# Fitting a minibinder to a rhodanese domain

How does a small helical protein cover a greasy patch with charges around its edge? That was the problem posed by a rhodanese domain-containing protein from Pseudomonadota, where phenylalanines, a proline and a methionine lay beside acidic side chains and an arginine. All structures and outcomes here were computed, and none was confirmed by experiment.

The target: MGFKALLGRANTEIETISVDDAKDHLASKDVLFIDVRETQEVQNTGGLPGHVHVPRGFLEFIADPESPMHKPELSSGKRLVLYCASGGRSALAAKTLQDMGITDVCHIAGGYTAWVESGGPTE

The starting binder, 67 residues long: SRSEKLVEQIMDLLRELTDNPFRLRKFRRAFQSLAKQGEGEMLRKLLEYFRRRVARKRAREAQEGHQ

The two are predicted to dock like this:
């Protein structure tokens, strides 16, 4: 199964939210923003306020409580709001988490690019 | 190098868990990145984690084949 087929399947099964919806979550204690970009991308641009960095290559191992890479924030019960640069990687990441049984997840349409273009705060 | 050997050991185990070439390439790049960063201790922990996962899969397959 190639990348385009995986993305198409993910887009039909995963909740996508707008940048405006994501901005409504900035003050929420019930939401955790997850940046799935590579380390260099985040270092170059910053990310959403309060984000947890989970590079997509390690996603399964960071999310699995049995893994030595696990981040307990992902098991906190908060809604996980994923984003990448433009939305493709984060859709696949959200589907991966859903397949692992982590179902209170969504991702941001247009990703970090759309967030910045809309004037969203960064850190 | 020793970290490169760990990556290959992990990849050998991972091939028992999935034959999806997209996932295998993604994981290889991730583990190679850890090796380049000098994260040998994390690679050892991941090797043990994957040994456990493969052992569980082999046990499950033996039970299913017995039925």
């Amino acid at each position: 199964m190639g990348f385009k087929a995986l993305l198409g399947r993910a887009n039909t099964e995963i909740e996508t939210i707008s940048v405006d919806d994501a901005k409504d979550h900035l003050a929420s204690k019930d939401v955790l923003f997850i940046d799935v970009r590579e380390t260099q991308e985040v270092q170059n641009t910053g990310g959403l306020p309060g984000h947890v960095h989970v590079p997509r290559g390690f996603l399964e191992f960071i999310a699995d409580p049995e893994s030595p890479m696990h981040k307990p924030e992902l098991s906190s019960g908060k809604r996980l709001v994923l984003y990448c640069a433009s939305g493709g990687r984060s859709a696949l990441a959200a589907k991966t988490l859903q397949d692992m049984g982590i179902t209170d997840v969504c991702h941001i349409a247009g990703g970090y690019t759309a967030w910045v273009e809309s004037g969203g705060p960064t850190e | 190098s020793r970290s490169e050997k760990l990556v290959e050991q992990i990849m050998d185990l991972l091939r028992e868990l999935t034959d999806n070439p997209f996932r295998l390439r993604k994981f290889r790049r991730a583990f190679q990145s850890l090796a380049k960063q000098g994260e040998g201790e994390m690679l050892r922990k991941l090797l043990e984690y994957f040994r456990r996962r493969v052992a569980r899969k082999r046990a499950r397959e033996a039970q299913e084949g017995h039925q």

Every swap was made in the binder, and each variant was compared with its parent, the best design so far, which I call the reference.

## 1. Position 12

We began with aspartate 12 to glycine, at a helix 1 site without steady target contact. This variant was predicted to bind about as strongly as the reference. Glycine made no steady contact either and was not kept.

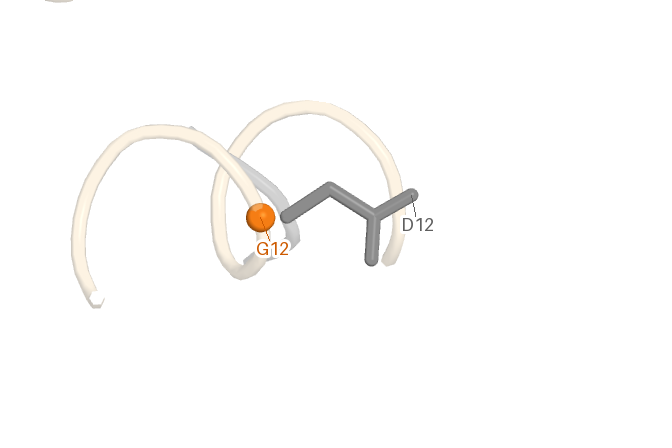
Aspartate 12 to glycine, with old in gray, new in orange and no target residue (otherwise blue) near enough to draw. Only one of the repeated predictions is pictured each time, with dashes for its possible hydrogen bonds; the discussion ignores those that don't recur across predictions.

## 2. Positions 23, 42 and 46

In helix 2, Arg23 formed a salt bridge with target Glu60; in helix 3, Met42 and Leu46 lay against target Pro68 and Met69. Following arginine 23 to methionine, methionine 42 to leucine and leucine 46 to methionine, predicted binding was enhanced, and this became the reference.

Met23 only grazed Glu60 and Leu42 held Met69, while Met46 additionally reached target Phe61 and binder Phe31 gained target Phe58. Broader nonpolar contact may have outweighed the lost bridge, though no swap was isolated.

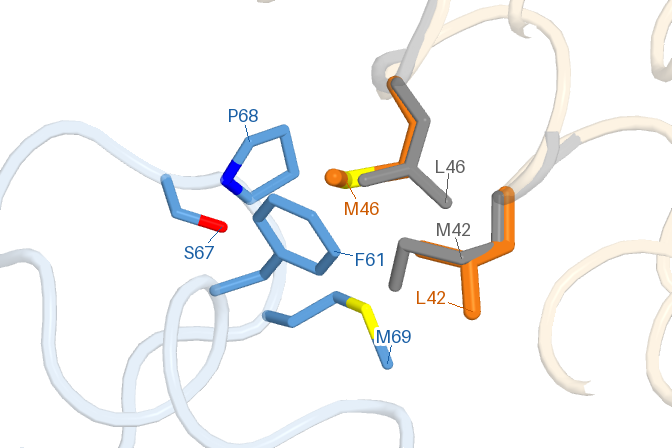
Leucine 46 to methionine and methionine 42 to leucine, beside target Phe61, Pro68 and Met69.

## 3. Positions 13, 22 and 26

Binder Leu13 had no steady partner, Phe22 brushed target Met1 and Leu6, and Lys26 met target Arg56, Gly57 and Glu60. For this binder, leucine 13 to serine, phenylalanine 22 to glutamate and lysine 26 to tyrosine greatly hindered predicted binding. No reliable placement emerged; losing two hydrophobic side chains may have loosened the fold.

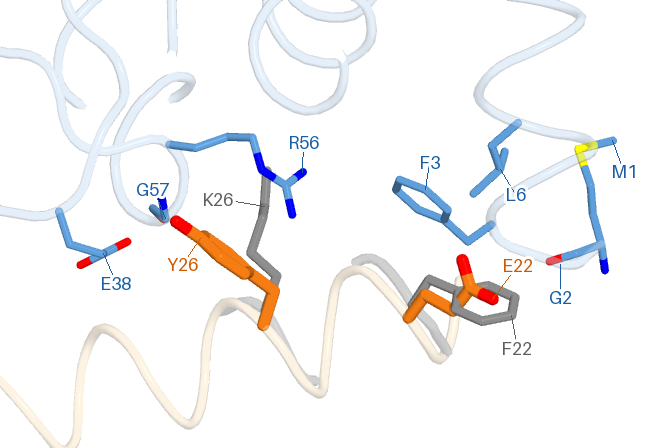
Lysine 26 to tyrosine and phenylalanine 22 to glutamate, overlaid on the earlier pose near target Leu6, Arg56 and Gly57.

## 4. Positions 30 and 45

Binder Ala30 rested on target Gly57 and Phe58, and Lys45 on target Pro68. The way I saw it, alanine 30 to serine with lysine 45 to valine was a predicted loss for binding. Those contacts survived, and serine added a hydrogen bond to Gly57's backbone. Perhaps burying a hydroxyl cost more than it returned, or valine suited the helix poorly.

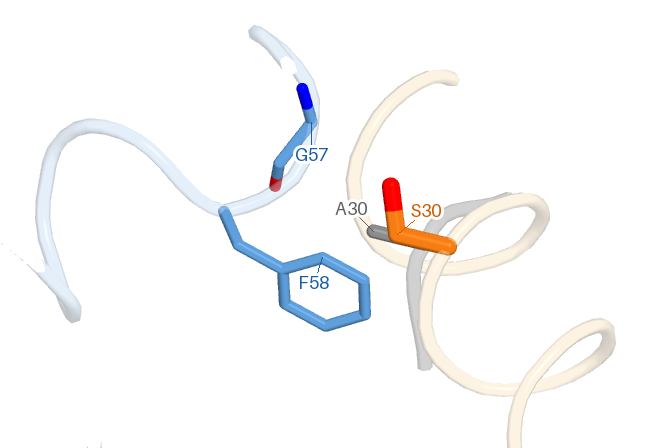
Alanine 30 to serine, beside target Gly57 and Phe58.

## 5. Positions 26, 27 and 46

Next came lysine 26 to tyrosine, phenylalanine 27 to tyrosine and methionine 46 to phenylalanine. On the target, the lysine had bridged to Glu60, the phenylalanine touched Glu60 and Phe61, and the methionine spanned Phe61, Pro68 and Met69. This variant was predicted to bind far more weakly than the reference.

Tyr26 hydrogen-bonded to the target's Gly57 backbone and Phe46 kept methionine's partners, but neither tyrosine engaged Glu60, which may have contributed.

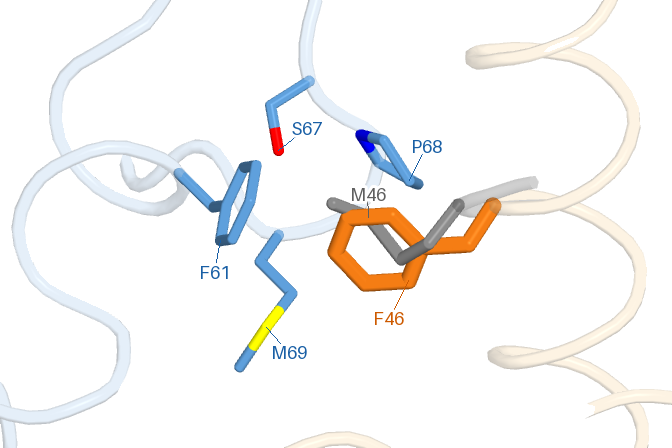
Methionine 46 to phenylalanine, beside target Phe61, Pro68 and Met69.

## 6. Position 26

Binder Lys26 paired with target Glu60 but also lay against Gly57 and the positively charged Arg56. Following lysine 26 to methionine, computed binding was enhanced, giving a new reference. Methionine gave up the salt bridge and kept Arg56 and Gly57. I inferred that a neutral chain of similar size preserved the fit while relieving repulsion.

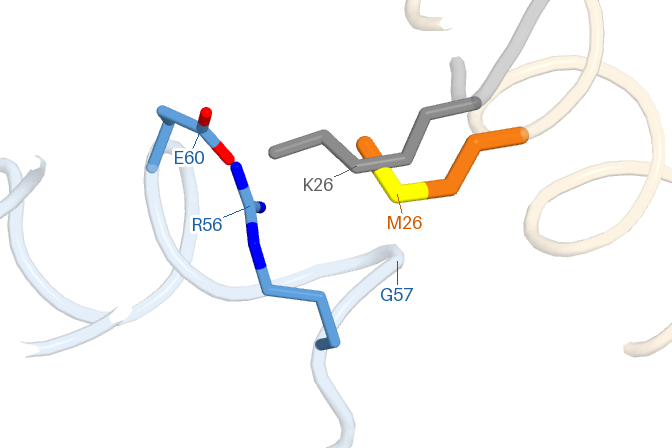
Lysine 26 to methionine, beside target Arg56, Gly57 and Glu60.

## 7. Positions 30, 31 and 52

Binder Ala30 and Phe31 together covered target Gly57, Phe58 and Phe61, while Arg52 skimmed target Glu66. Here, alanine 30 to leucine, phenylalanine 31 to tyrosine and arginine 52 to leucine severely hindered modelled binding. The complex became uncertain, possibly because larger side chains crowded a close fit.

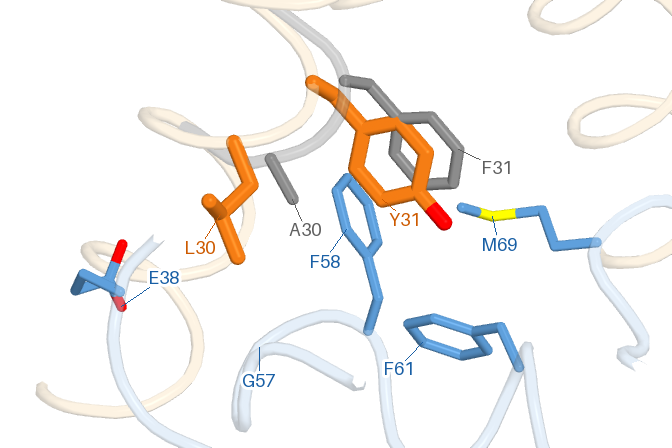
Alanine 30 to leucine and phenylalanine 31 to tyrosine, near target Gly57, Phe58 and Phe61.

## 8. Positions 27, 46 and 52

Binder Phe27 and Met46 shared target Phe61, and Arg52 grazed target Glu66. To my eye, phenylalanine 27 to leucine, methionine 46 to serine and arginine 52 to lysine amounted to a large predicted loss. The binder could not be placed reliably; I suspected too little nonpolar surface remained around Phe61.

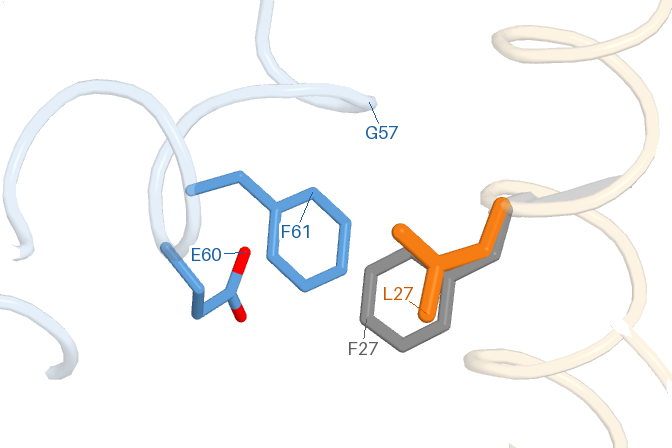
Phenylalanine 27 to leucine, overlaid on the earlier pose near target Glu60 and Phe61.

## 9. Position 14

Leucine 14 to tyrosine altered a helix 1 residue that only just reached target Phe61. This variant was expected to bind far more weakly than the reference.

Tyr14 had no steady partner. Binder Phe27 gained target Gly57 and Tyr49 gained Phe61, but binder Phe31 lost target Phe58, and Arg53 lost its salt bridge to target Asp64. The bulky ring probably shifted the helices.

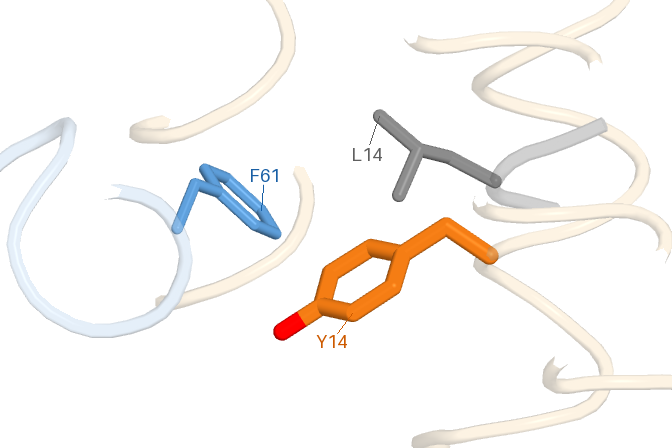
Leucine 14 to tyrosine, near target Phe61.

## 10. Positions 23, 45 and 49

Binder Met23 brushed target Glu60, Lys45 touched target Pro68, and Tyr49 lay along that proline's loop. Following methionine 23 to arginine, lysine 45 to arginine and tyrosine 49 to arginine, predicted binding was sharply reduced. No dependable arrangement appeared, suggesting that positive charge, even near acidic residues, could not replace a fitted ring.

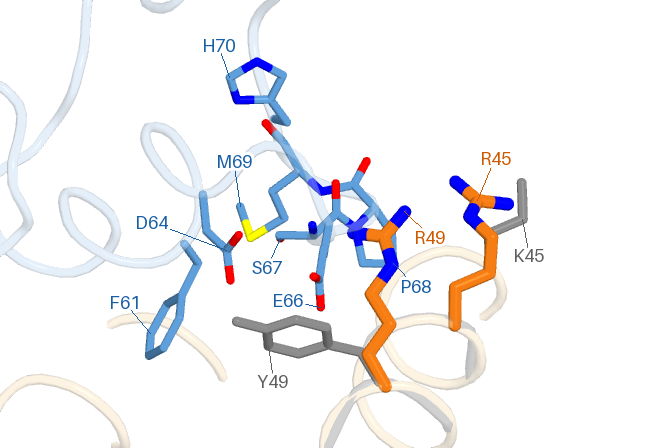
Tyrosine 49 to arginine and lysine 45 to arginine, overlaid on the earlier pose near target Asp64, Glu66 and Pro68.

## 11. Positions 26 and 27

Binder Met26 touched target Arg56 and Gly57, and Phe27 touched target Glu60 and Phe61. For this binder, methionine 26 to glutamate with phenylalanine 27 to methionine greatly hindered computed binding. Met27 retained only Phe61, while Glu26 sat near target Glu38, a likely source of repulsion.

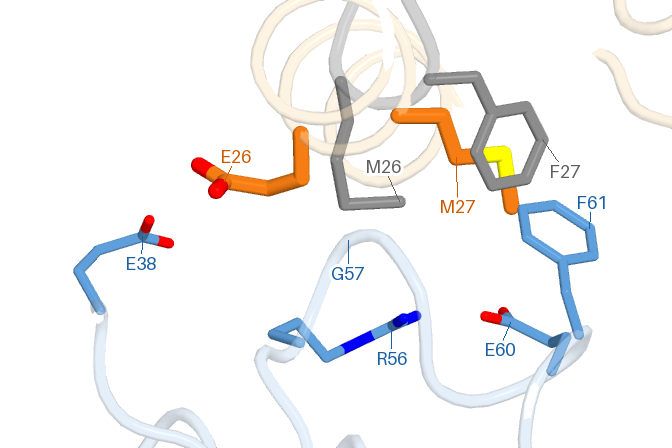
Methionine 26 to glutamate and phenylalanine 27 to methionine, near target Glu38, Arg56 and Phe61.

## 12. Positions 30, 46 and 49

Binder Ala30 faced target Gly57 and Phe58, while Met46 and Tyr49 shared target Pro68. As I read it, alanine 30 to phenylalanine, methionine 46 to valine and tyrosine 49 to isoleucine were a heavy predicted loss. With no trustworthy complex, I could only guess at crowding in helix 2 and lost reach in helix 3.

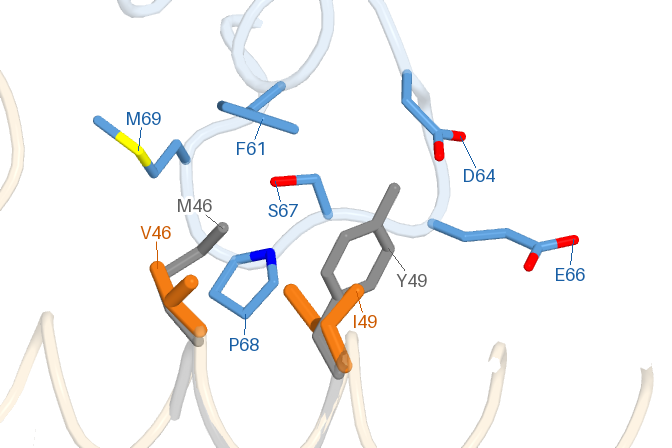
Tyrosine 49 to isoleucine and methionine 46 to valine, overlaid on the earlier pose near target Phe61, Asp64 and Pro68.

## 13. Positions 34 and 53

Leucine 34 to phenylalanine and arginine 53 to tyrosine replaced the partners of target Phe58 and Asp64, respectively. This variant was predicted to bind far more weakly than the reference. Its position was unresolved; added bulk or the missing salt bridge could have been responsible.

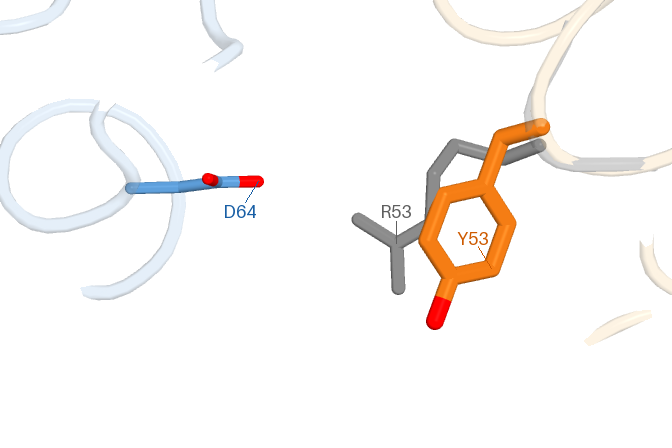
Arginine 53 to tyrosine, overlaid on the earlier pose near target Asp64.

## 14. Position 49

Binder Tyr49 hydrogen-bonded to target Asp64 and lay across Glu66, Ser67 and Pro68. Following tyrosine 49 to lysine, modelled binding was drastically reduced. This swap alone left the docking uncertain, suggesting that the loop needed the ring and its hydroxyl more than a countercharge.

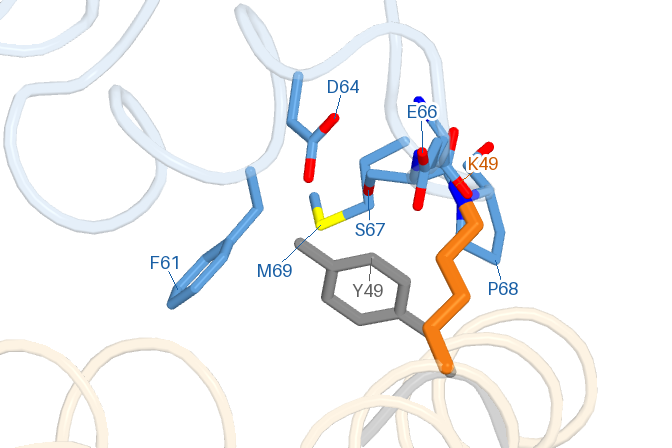
Tyrosine 49 to lysine, overlaid on the earlier pose near target Asp64, Glu66, Ser67 and Pro68.

## 15. Positions 27 and 52

Binder Phe27 leaned on target Glu60 and Phe61, and Arg52 skimmed target Glu66. For this binder, phenylalanine 27 to tyrosine with arginine 52 to glutamine helped predicted binding, and both entered the reference.

Tyr27 kept Phe61 and hydrogen-bonded to Glu60, while Gln52 made no steady contact. That bond was a plausible cause, though not an isolated one. Among different neighbours in variant 5, the same tyrosine had not formed it.

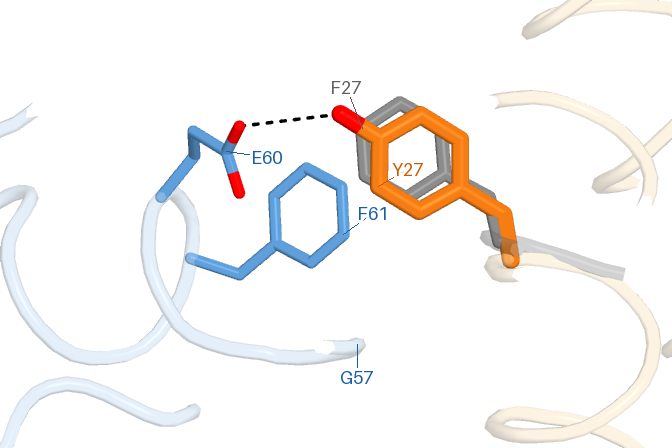
Phenylalanine 27 to tyrosine, beside target Gly57, Glu60 and Phe61.

## 16. Position 14

Binder Leu14 made only glancing contact with target Phe61. The way I saw it, leucine 14 to proline was a large loss for predicted binding. Pro14 had no steady partner, which explained little; more likely, proline's missing backbone hydrogen bond disrupted helix 1.

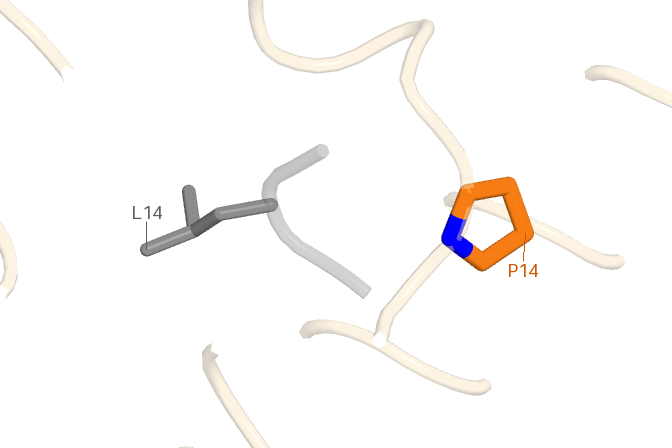
Leucine 14 to proline, with the old binder overlaid on the new pose and no target residue near enough to draw.

## 17. Positions 27 and 42

Tyrosine 27 to aspartate and leucine 42 to valine changed residues touching target Glu60 and Phe61, and target Pro68 and Met69, respectively. This variant was expected to bind far more weakly than the reference. No credible complex formed, perhaps because aspartate removed a ring and set an acid beside Glu60.

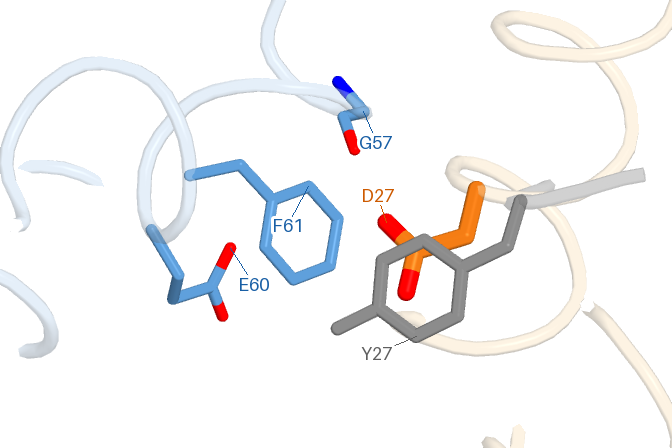
Tyrosine 27 to aspartate, near target Gly57, Glu60 and Phe61.

## What the target asked for

Variant 15 was best overall, predicted to bind far better than the start, and carried Met23, Met26, Tyr27, Leu42, Met46 and Gln52.

Its sequence: SRSEKLVEQIMDLLRELTDNPFMLRMYRRAFQSLAKQGEGELLRKMLEYFRQRVARKRAREAQEGHQ

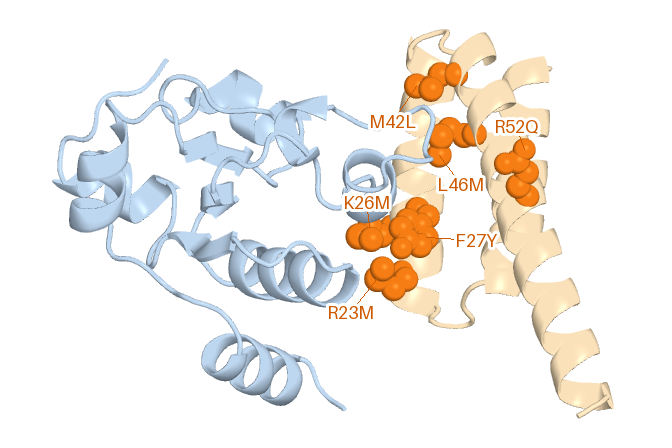
The final complex, with the target pale blue, the binder pale orange and side chains changed from the start as orange spheres.

On binder helix 2, the predictions favored neutral Met26 against target Arg56, aromatic Tyr27 between target Glu60 and Phe61, small Ala30 over target Gly57, and hydrophobic Phe31 and Leu34 at target Phe58. On helix 3, they favored nonpolar Leu42, Met46 and Phe50 over the target's Phe61, Pro68 and Met69 patch. Binder Tyr49 lined the loop, and the binder's Arg53 and Arg56 paired with target Asp64 and Glu66.

They disfavored replacing binder Tyr49 or disturbing Leu14, which probably supported the fold. Less certainly, since those swaps came in groups, they disfavored acids at 26 or 27, bulk at 30 and short side chains at 46. Overall, they favored close nonpolar packing at the centre, with salt bridges at the rim.